# Editing a helical minibinder against a VOC domain

A phenylalanine on one of the target's strands lay at the heart of this site, where the binder's first helix crossed a mix of hydrophobic and charged side chains. The target was a VOC domain-containing protein from a Gammaproteobacteria bacterium, and the binder was a 69-residue miniprotein with three helices. All structures and binding effects described here were inferred by computation, and none was measured.

Target sequence: MPKTISSVMKINIRARSKDRINLLLKDMLGGEPGPDRGANTIGDFEGAFINVGGVVFDVMVPTDPNGGLAKVIDRHGEGIDSICFAVEDMDYTRNVLAEHGIEFARYREFNGNRIAFVHPRDASGISLEFIQQPEEGAGSEGGP

Starting binder: SDDDEDDSQKIRMLGYFLNQALAEMKKMTPEEQEEALKKLAEELLSQFDVSEETTKRYVEQIAEILKNQ

In silico complex, binder last:
Amino acid sequence: MPKTISSVMKINIRARSKDRINLLLKDMLGGEPGPDRGANTIGDFEGAFINVGGVVFDVMVPTDPNGGLAKVIDRHGEGIDSICFAVEDMDYTRNVLAEHGIEFARYREFNGNRIAFVHPRDASGISLEFIQQPEEGAGSEGGP
Amino acid sequence: SDDDEDDSQKIRMLGYFLNQALAEMKKMTPEEQEEALKKLAEELLSQFDVSEETTKRYVEQIAEILKNQ
Repeated sequence: MPKTISSVMKINIRARSKDRINLLLKDMLGGEPGPDRGANTIGDFEGAFINVGGVVFDVMVPTDPNGGLAKVIDRHGEGIDSICFAVEDMDYTRNVLAEHGIEFARYREFNGNRIAFVHPRDASGISLEFIQQPEEGAGSEGGP
Repeated sequence: SDDDEDDSQKIRMLGYFLNQALAEMKKMTPEEQEEALKKLAEELLSQFDVSEETTKRYVEQIAEILKNQ
């Protein structure tokens, strides 16, 4: 039987201060740098991957106080932005959710990745992300 | 609540798209990069519903990164 997900891939974090979230996740909790994102900042935010206890945290921090991420944080605060699940068969996952009346709110394919979101209104207030990676594996530069 | 969560999902998807575009462009010649930047701008405007002002800002960010590599 195929599974709807194979694992929790990462926990996405929105945080206002890079220094404060790094102090918490790296210095206090022993987190290690995840896959290298380089020093590049693009869009209205910058990001970092931090592996804490075997779980990857995908942290995004706004770089523009008038940007969309900053406004989300102003309204809802810092915290867990979404939970991302690894998926082996996105079509199966979509069909299971659809049988229960849940549709993807967003879906795109690029560079061999299939990426979907379920709106928190359909998931008990939790933003859910699903990623099916190419068979060659995860962690490539520029990937989710 | 729902609109803000949609915006957060859009922001994440856009981040993936921009990071992937940058990673691909780092492997290109300067002439290929120029053409890729034009296509990036078109996709931001049409597929991601990003304003012209924001599109210009994102394209300039990527161009600056490529110039400094």

Each step applied one or two edits to the parent, meaning the best binder so far, and was compared with it.

## The N-terminal half of helix 1

Step 1 paired p.Ile11Val with p.Arg12Leu and ranked about level with the parent, so neither edit was kept. Binder Val11 still touched target Phe45, Gly68 and Leu69. Binder Leu12 retained the arginine's packing on target Met60 and Phe117, but lost its hydrogen bond to Asn12 and salt bridges to Asp58 and Asp81. It also removed a positive charge near target Lys10, which may have offset those losses.

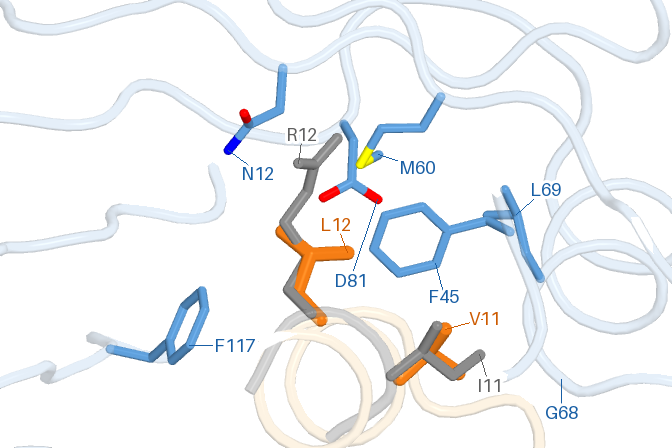
Edits p.Arg12Leu and p.Ile11Val near target Phe45, Met60, Asp81 and Phe117, with old side chains in gray, new ones in orange and target residues in blue. Dashes in these pictures mark polar contacts in a single prediction; the description keeps to bonds found in a majority of the models.

In step 2, p.Glu5Lys and p.Glu24Asp left predicted binding essentially unchanged. Binder Glu5 had rested on target Pro120, whereas the lysine only grazed His119. Binder Asp24 turned a marginal contact with target Asn111 into a hydrogen bond. Either both changes mattered little or they canceled, and the parent stayed.

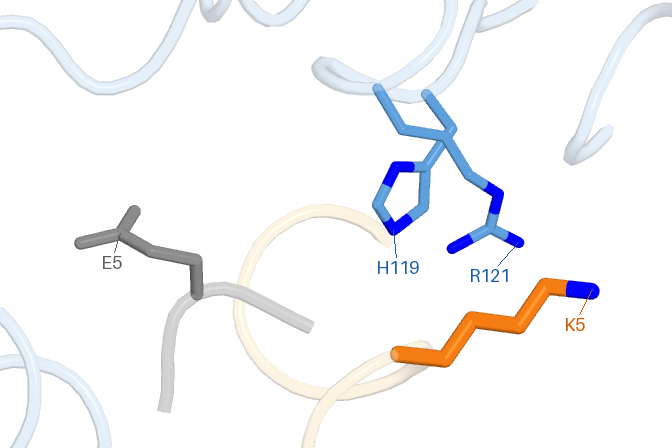
Edit p.Glu5Lys near target His119 and Arg121, with the old binder laid onto the new pose.

Step 3 tried p.Glu5Phe with p.Asp6Asn, for a neutral predicted effect. Binder residue 5 left target Pro120 and lay against Gly68. Binder residue 6 lost its backbone hydrogen bond to target Arg106 and only brushed Val72, Arg75 and His76. Such a rearrangement at no net cost suggested a loosely held N-terminus. Neither edit was carried forward.

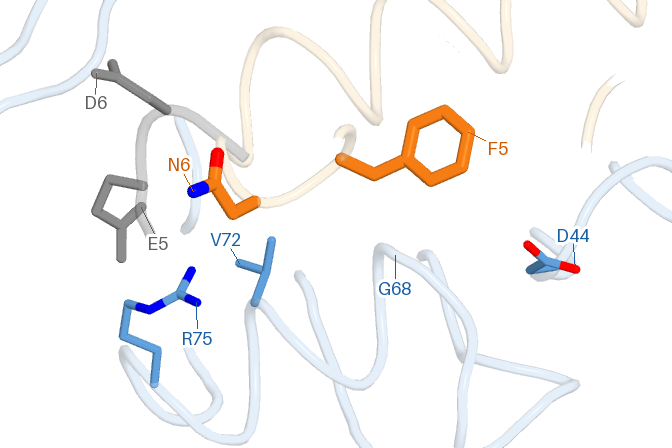
Edits p.Glu5Phe and p.Asp6Asn with target Gly68, Val72 and Arg75, the old binder superposed on the new pose.

## The middle of helix 1 and its flanks

Step 4 combined p.Asp7Glu and p.Gly15Asn, and the pair was computed to be favorable. The longer binder Glu7 settled against target Val72, which the aspartate had hardly reached. Binder Asn15 packed on target Phe45 and Met60, where glycine had offered almost no surface. Both edits plausibly filled gaps, and replacing glycine could also have steadied the helix, but their contributions were not separated. This became the parent.

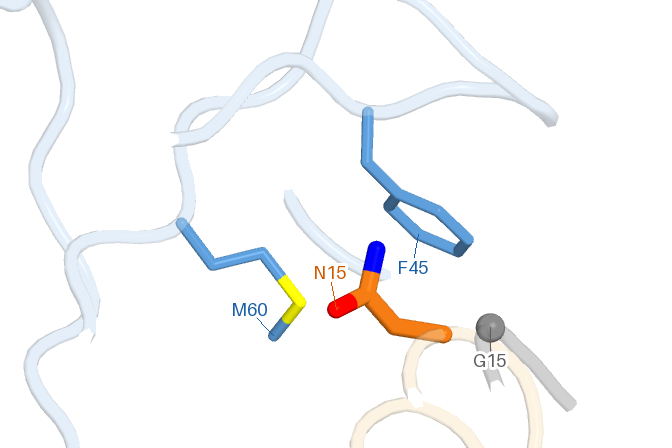
Edit p.Gly15Asn beside target Phe45 and Met60.

With p.Asn15Pro and p.Tyr16Phe in step 5, predicted binding was much weaker, and both were dropped. Binder Pro15 still met target Phe45 and Met60, but proline lacks the backbone NH that a helix needs and probably distorted it. Binder Phe16 stayed on target Phe110 and Ile115 while losing the tyrosine's hydrogen bond to Asn113 and its packing on Ile131. Either edit could have contributed.

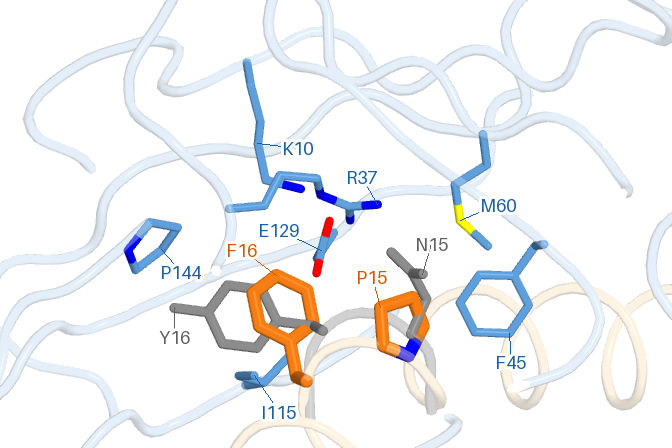
Edits p.Tyr16Phe and p.Asn15Pro with target Phe45, Met60, Ile115 and Glu129.

Step 6, p.Glu5Asp plus p.Gln20Met, ranked neither higher nor lower and was not kept. Binder Asp5 remained on target His119 and Pro120 and gained a hydrogen bond to His76, while binder Asp4 lost its own bond to that histidine. Binder Met20 made only faint contact with target Phe110, on which the glutamine had packed.

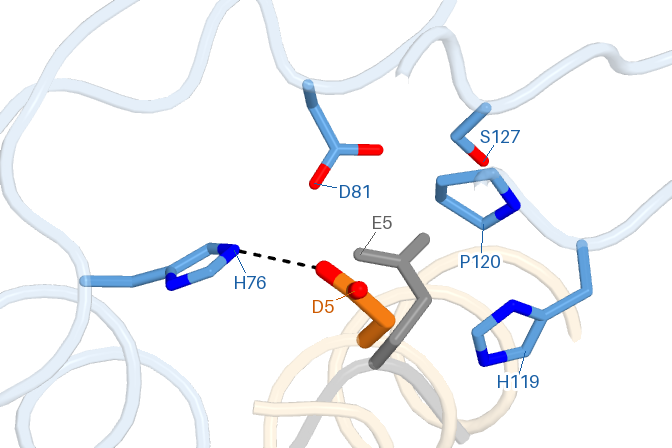
Edit p.Glu5Asp near target His76, His119 and Pro120.

For step 7, p.Ile11Val was joined by p.Tyr16Arg, and the predicted effect was negative. Binder Val11 fell short of target Met60, which the isoleucine reached in this parent. Binder Arg16 formed salt bridges with target Asp58 and Glu129, but came close to the positive Lys10 and Arg37 and gave up Asn113 and Ile131. Since the valine had been tolerated in step 1, the arginine was the likelier cause, although that remained an inference. The parent stood.

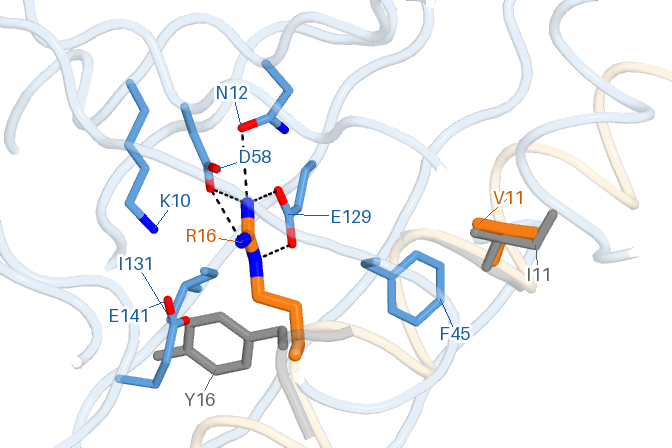
Edits p.Tyr16Arg and p.Ile11Val with target Lys10, Phe45, Asp58, Glu129 and Ile131.

Step 8 introduced p.Asp4Trp and p.Leu18Met without appreciably moving predicted binding. Binder Trp4 exchanged a salt bridge to target Arg75 and a hydrogen bond to His76 for packing on Val72 and His76, apparently an even trade. Binder Met18 sat on target Ile42, as the leucine had. Neither edit went forward.

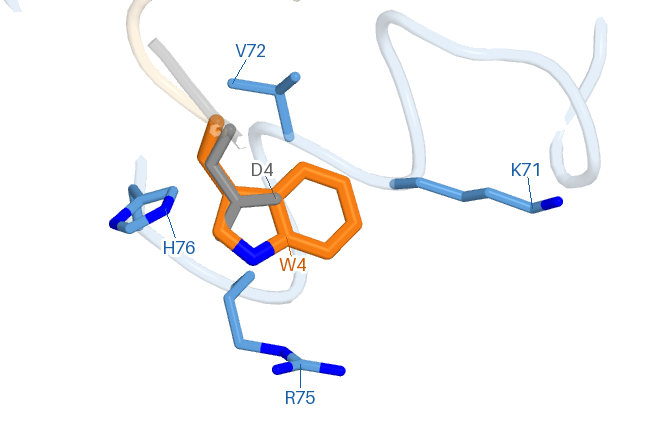
Edit p.Asp4Trp beside target Val72, Arg75 and His76.

The lone edit of step 9, p.Leu14Tyr, ranked lower than the parent and was discarded. Binder Leu14 had packed against target Phe45, but the tyrosine found no lasting contact with the target. Its larger, stiffer side chain probably could not fit where the leucine had, so extra bulk yielded less interface.

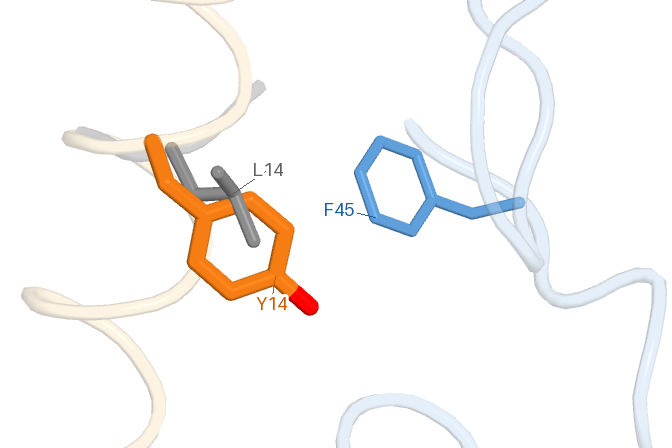
Edit p.Leu14Tyr near target Phe45.

## Around target Phe117 and Ile42

Step 10 brought together p.Gln9Met and p.Met13Ala, and predicted binding was stronger. Binder Gln9 had packed on target Phe117 and hydrogen-bonded to Ser127 and the Val118 backbone. Methionine gave up those bonds and spread across target Ala105, Arg106, Phe117 and His119. Binder Ala13 kept only target Phe117, releasing Arg106, Arg108 and Ile115.

The two binder positions were one helical turn apart, so shrinking one may have made room for the other. Neither edit was tested alone, and both entered the new parent.

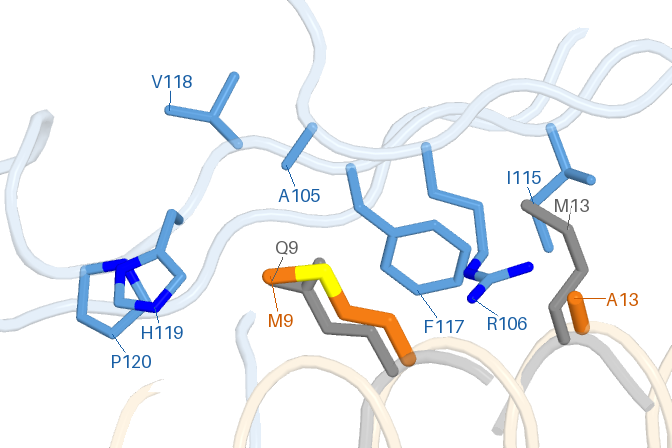
Edits p.Gln9Met and p.Met13Ala over target Ala105, Arg106, Ile115, Phe117 and His119.

Step 11 made p.Phe48Gln in a binder loop and p.Tyr58Met in helix 3, a combination computed to be unfavorable. Binder Phe48 had lain against target Phe110, and glutamine held no stable contact. Binder Met58 touched target Ile42 and Gly43 but lost the tyrosine's packing and hydrogen bond with Asp44. These aromatics may have braced the binder on either side of helix 1, and both were retained.

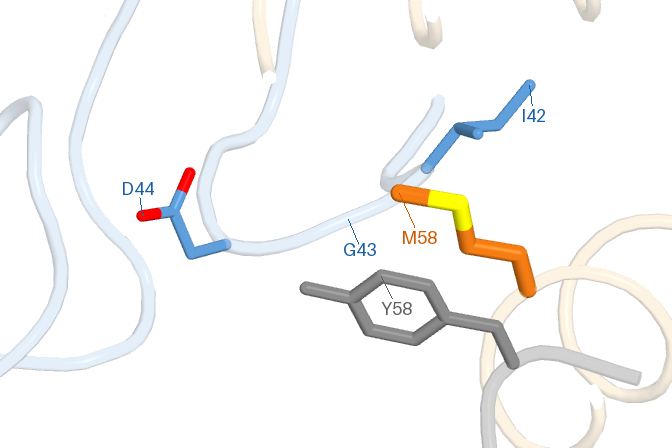
Edit p.Tyr58Met beside target Ile42, Gly43 and Asp44.

In step 12, p.Lys10Arg with p.Arg12Lys ranked lower, leaving the parent in place. Binder residue 10 packed on target Arg106 either way. Binder Lys12 kept the salt bridge to target Asp81 and gained a hydrogen bond to Ser82, but lost its links to Asn12, Asp58 and the Ile13 backbone. Leucine had been tolerated there in step 1, on an earlier parent, so lost polar contacts were not a complete explanation, and Arg10 could not be ruled out.

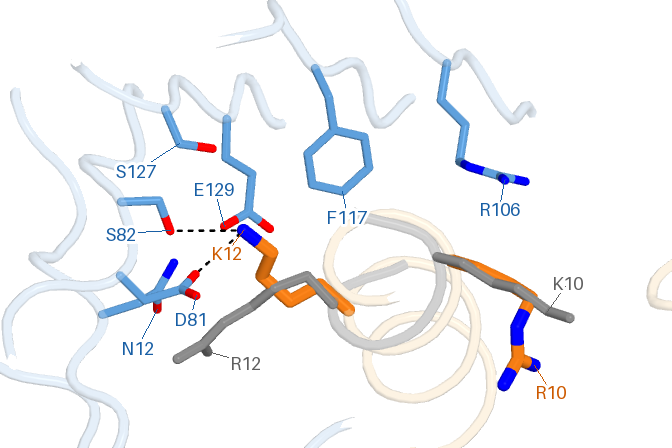
Edits p.Arg12Lys and p.Lys10Arg with target Asn12, Asp81, Ser82, Arg106 and Phe117.

Step 13 tested p.Glu5Val alone, and its predicted effect was negligible. Binder Val5 rested on target His119 and Pro120 just as the glutamate had. Together with the earlier substitutions, this suggested that the position needed no particular charge. The glutamate stayed.

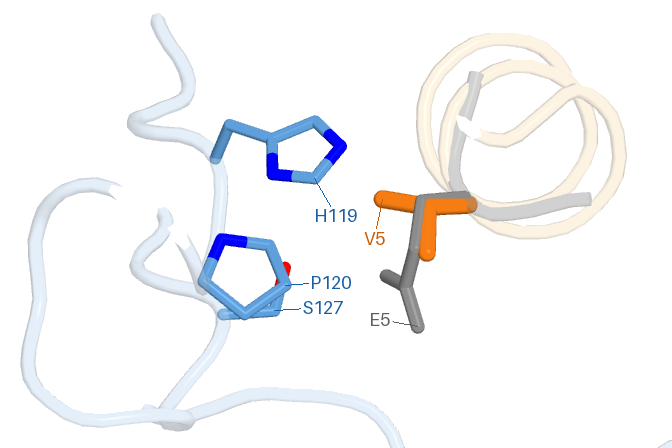
Edit p.Glu5Val beside target His119 and Pro120.

On its own in step 14, p.Leu18Met ranked alongside the parent and was not adopted. Both binder side chains packed on target Ile42, consistent with a nonpolar contact that two residues of similar size could supply equally well.

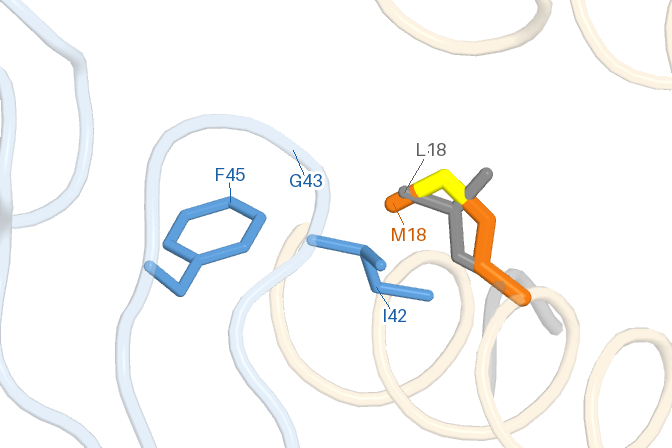
Edit p.Leu18Met near target Ile42, Gly43 and Phe45.

Step 15 paired p.Tyr16Met with p.Leu22Met, and the predicted effect was negative. Binder Met22 preserved the leucine's contact with target Ile42. Binder Met16 still touched target Phe110, Asn113 and Ile131, but lost Ile115 and the hydrogen bond to Asn113. Every replacement of Tyr16 had lost that bond and ranked lower, which pointed to the tyrosine, although each had come with a second edit. The pair was dropped.

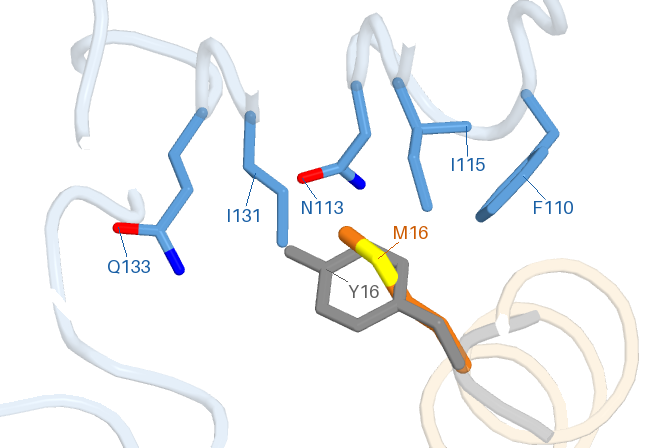
Edit p.Tyr16Met among target Phe110, Asn113, Ile115 and Ile131.

## The target's Val72 helix and its Arg106 to Phe110 strand

Step 16 made the single edit p.Ser8Trp, which was computed to be favorable. Binder Ser8 had scarcely reached target Arg14 and Asp81. Tryptophan packed against target Phe45, Met60, Gly68, Leu69, Val72 and Asp81, and also hydrogen-bonded to Asp81. The indole seemed well matched to this pocket, offering a broad ring for its hydrophobic walls and an NH for its acid.

Binder Glu7 lost target Val72 and binder Ile11 lost target Phe45, so the ring apparently took over some of its neighbors' work. This design became the parent.

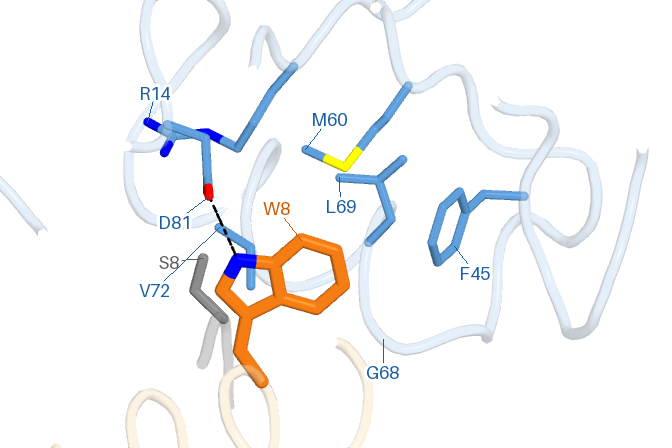
Edit p.Ser8Trp among target Phe45, Met60, Gly68, Leu69, Val72 and Asp81.

After p.Asp6Leu and p.Lys10Gly in step 17, predicted binding was weaker. Binder Leu6 gained packing on target Ala105 and Arg106 and a backbone hydrogen bond to Arg106, while binder Gly10 nearly lost touch with that arginine. Farther along, binder Phe17 came away from target Arg108, Glu109 and Asn113. Glycine may have loosened the helix, though its effect was not isolated. Neither edit was kept.

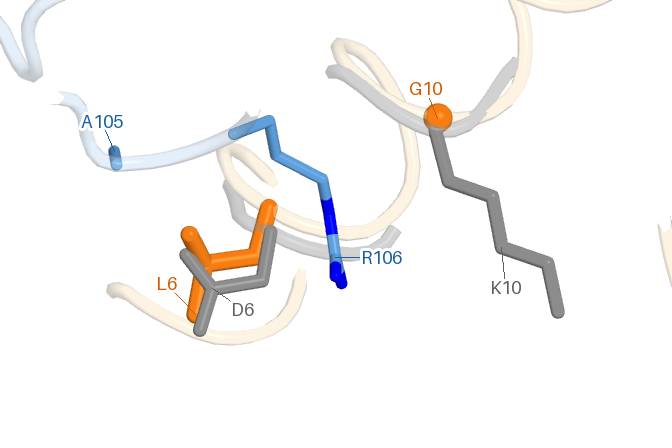
Edits p.Asp6Leu and p.Lys10Gly beside target Ala105 and Arg106.

Step 18 added one hydroxyl through p.Phe17Tyr, and the design ranked lower. Binder Phe17 had nestled among target Arg108, Glu109, Phe110, Asn113 and Ile115, whereas tyrosine kept only Phe110. Binder Leu40 and Glu43 also lost their contacts with that target ring. The hydroxyl probably did not fit this snug spot and disturbed the surrounding packing, so the phenylalanine stayed.

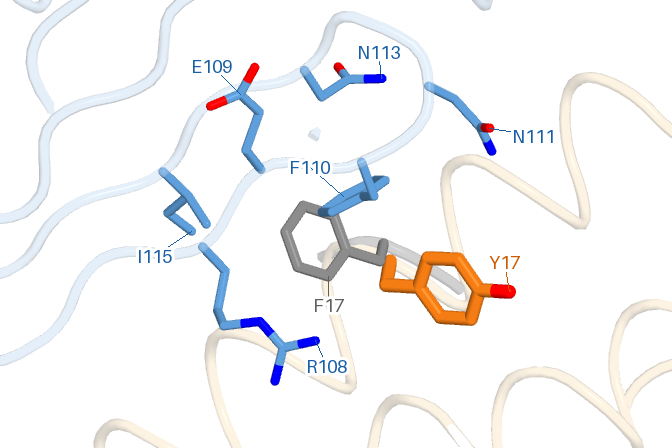
Edit p.Phe17Tyr with target Arg108, Glu109, Phe110, Asn113 and Ile115.

## The whole interface

The best design was the one from step 16, carrying p.Asp7Glu, p.Ser8Trp, p.Gln9Met, p.Met13Ala and p.Gly15Asn. It ranked far higher than the starting binder, and its interface was predicted with confidence.

Final binder: SDDDEDEWMKIRALNYFLNQALAEMKKMTPEEQEEALKKLAEELLSQFDVSEETTKRYVEQIAEILKNQ

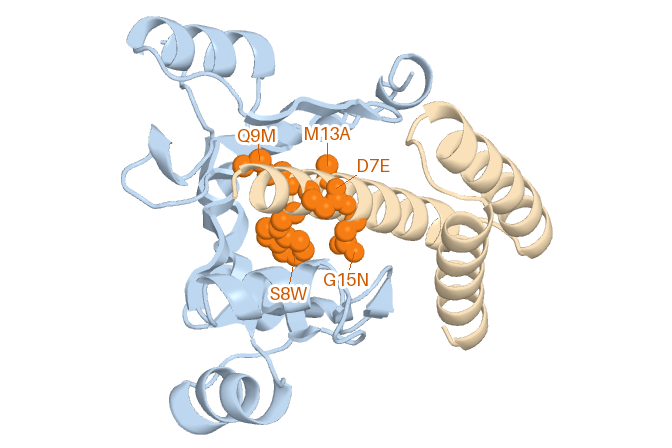
The final complex, with the target in pale blue, the binder in pale orange and side chains that differ from the start as orange spheres.

The predictions favored a binder whose first helix filled the target's hydrophobic patches. The clearest cases were tryptophan at binder position 8, in the pocket bounded by target Phe45, Met60, Leu69 and Asp81, and phenylalanine at binder position 17, beside target Phe110. Over target Phe117 they favored binder Met9 together with a small Ala13, and on the Phe45 side they favored Asn15 in combination with Glu7.

With less certainty, they supported keeping binder Tyr16 for its ring and its bond to target Asn113, Lys10 against target Arg106, and Arg12 near target Asp81. The same held for the flanking binder aromatics, Phe48 at target Phe110 and Tyr58 at target Gly43. Binder position 5 tolerated varied chemistry, and position 18 accepted leucine or methionine.

The predictions disfavored tyrosine at binder positions 14 and 17 and, in paired edits, proline or glycine within helix 1. New salt bridges did not ensure a higher rank, particularly near the target's own positive charges. Overall, the models favored close-fitting side chains on an intact helix, with polar groups placed where the target offered a partner.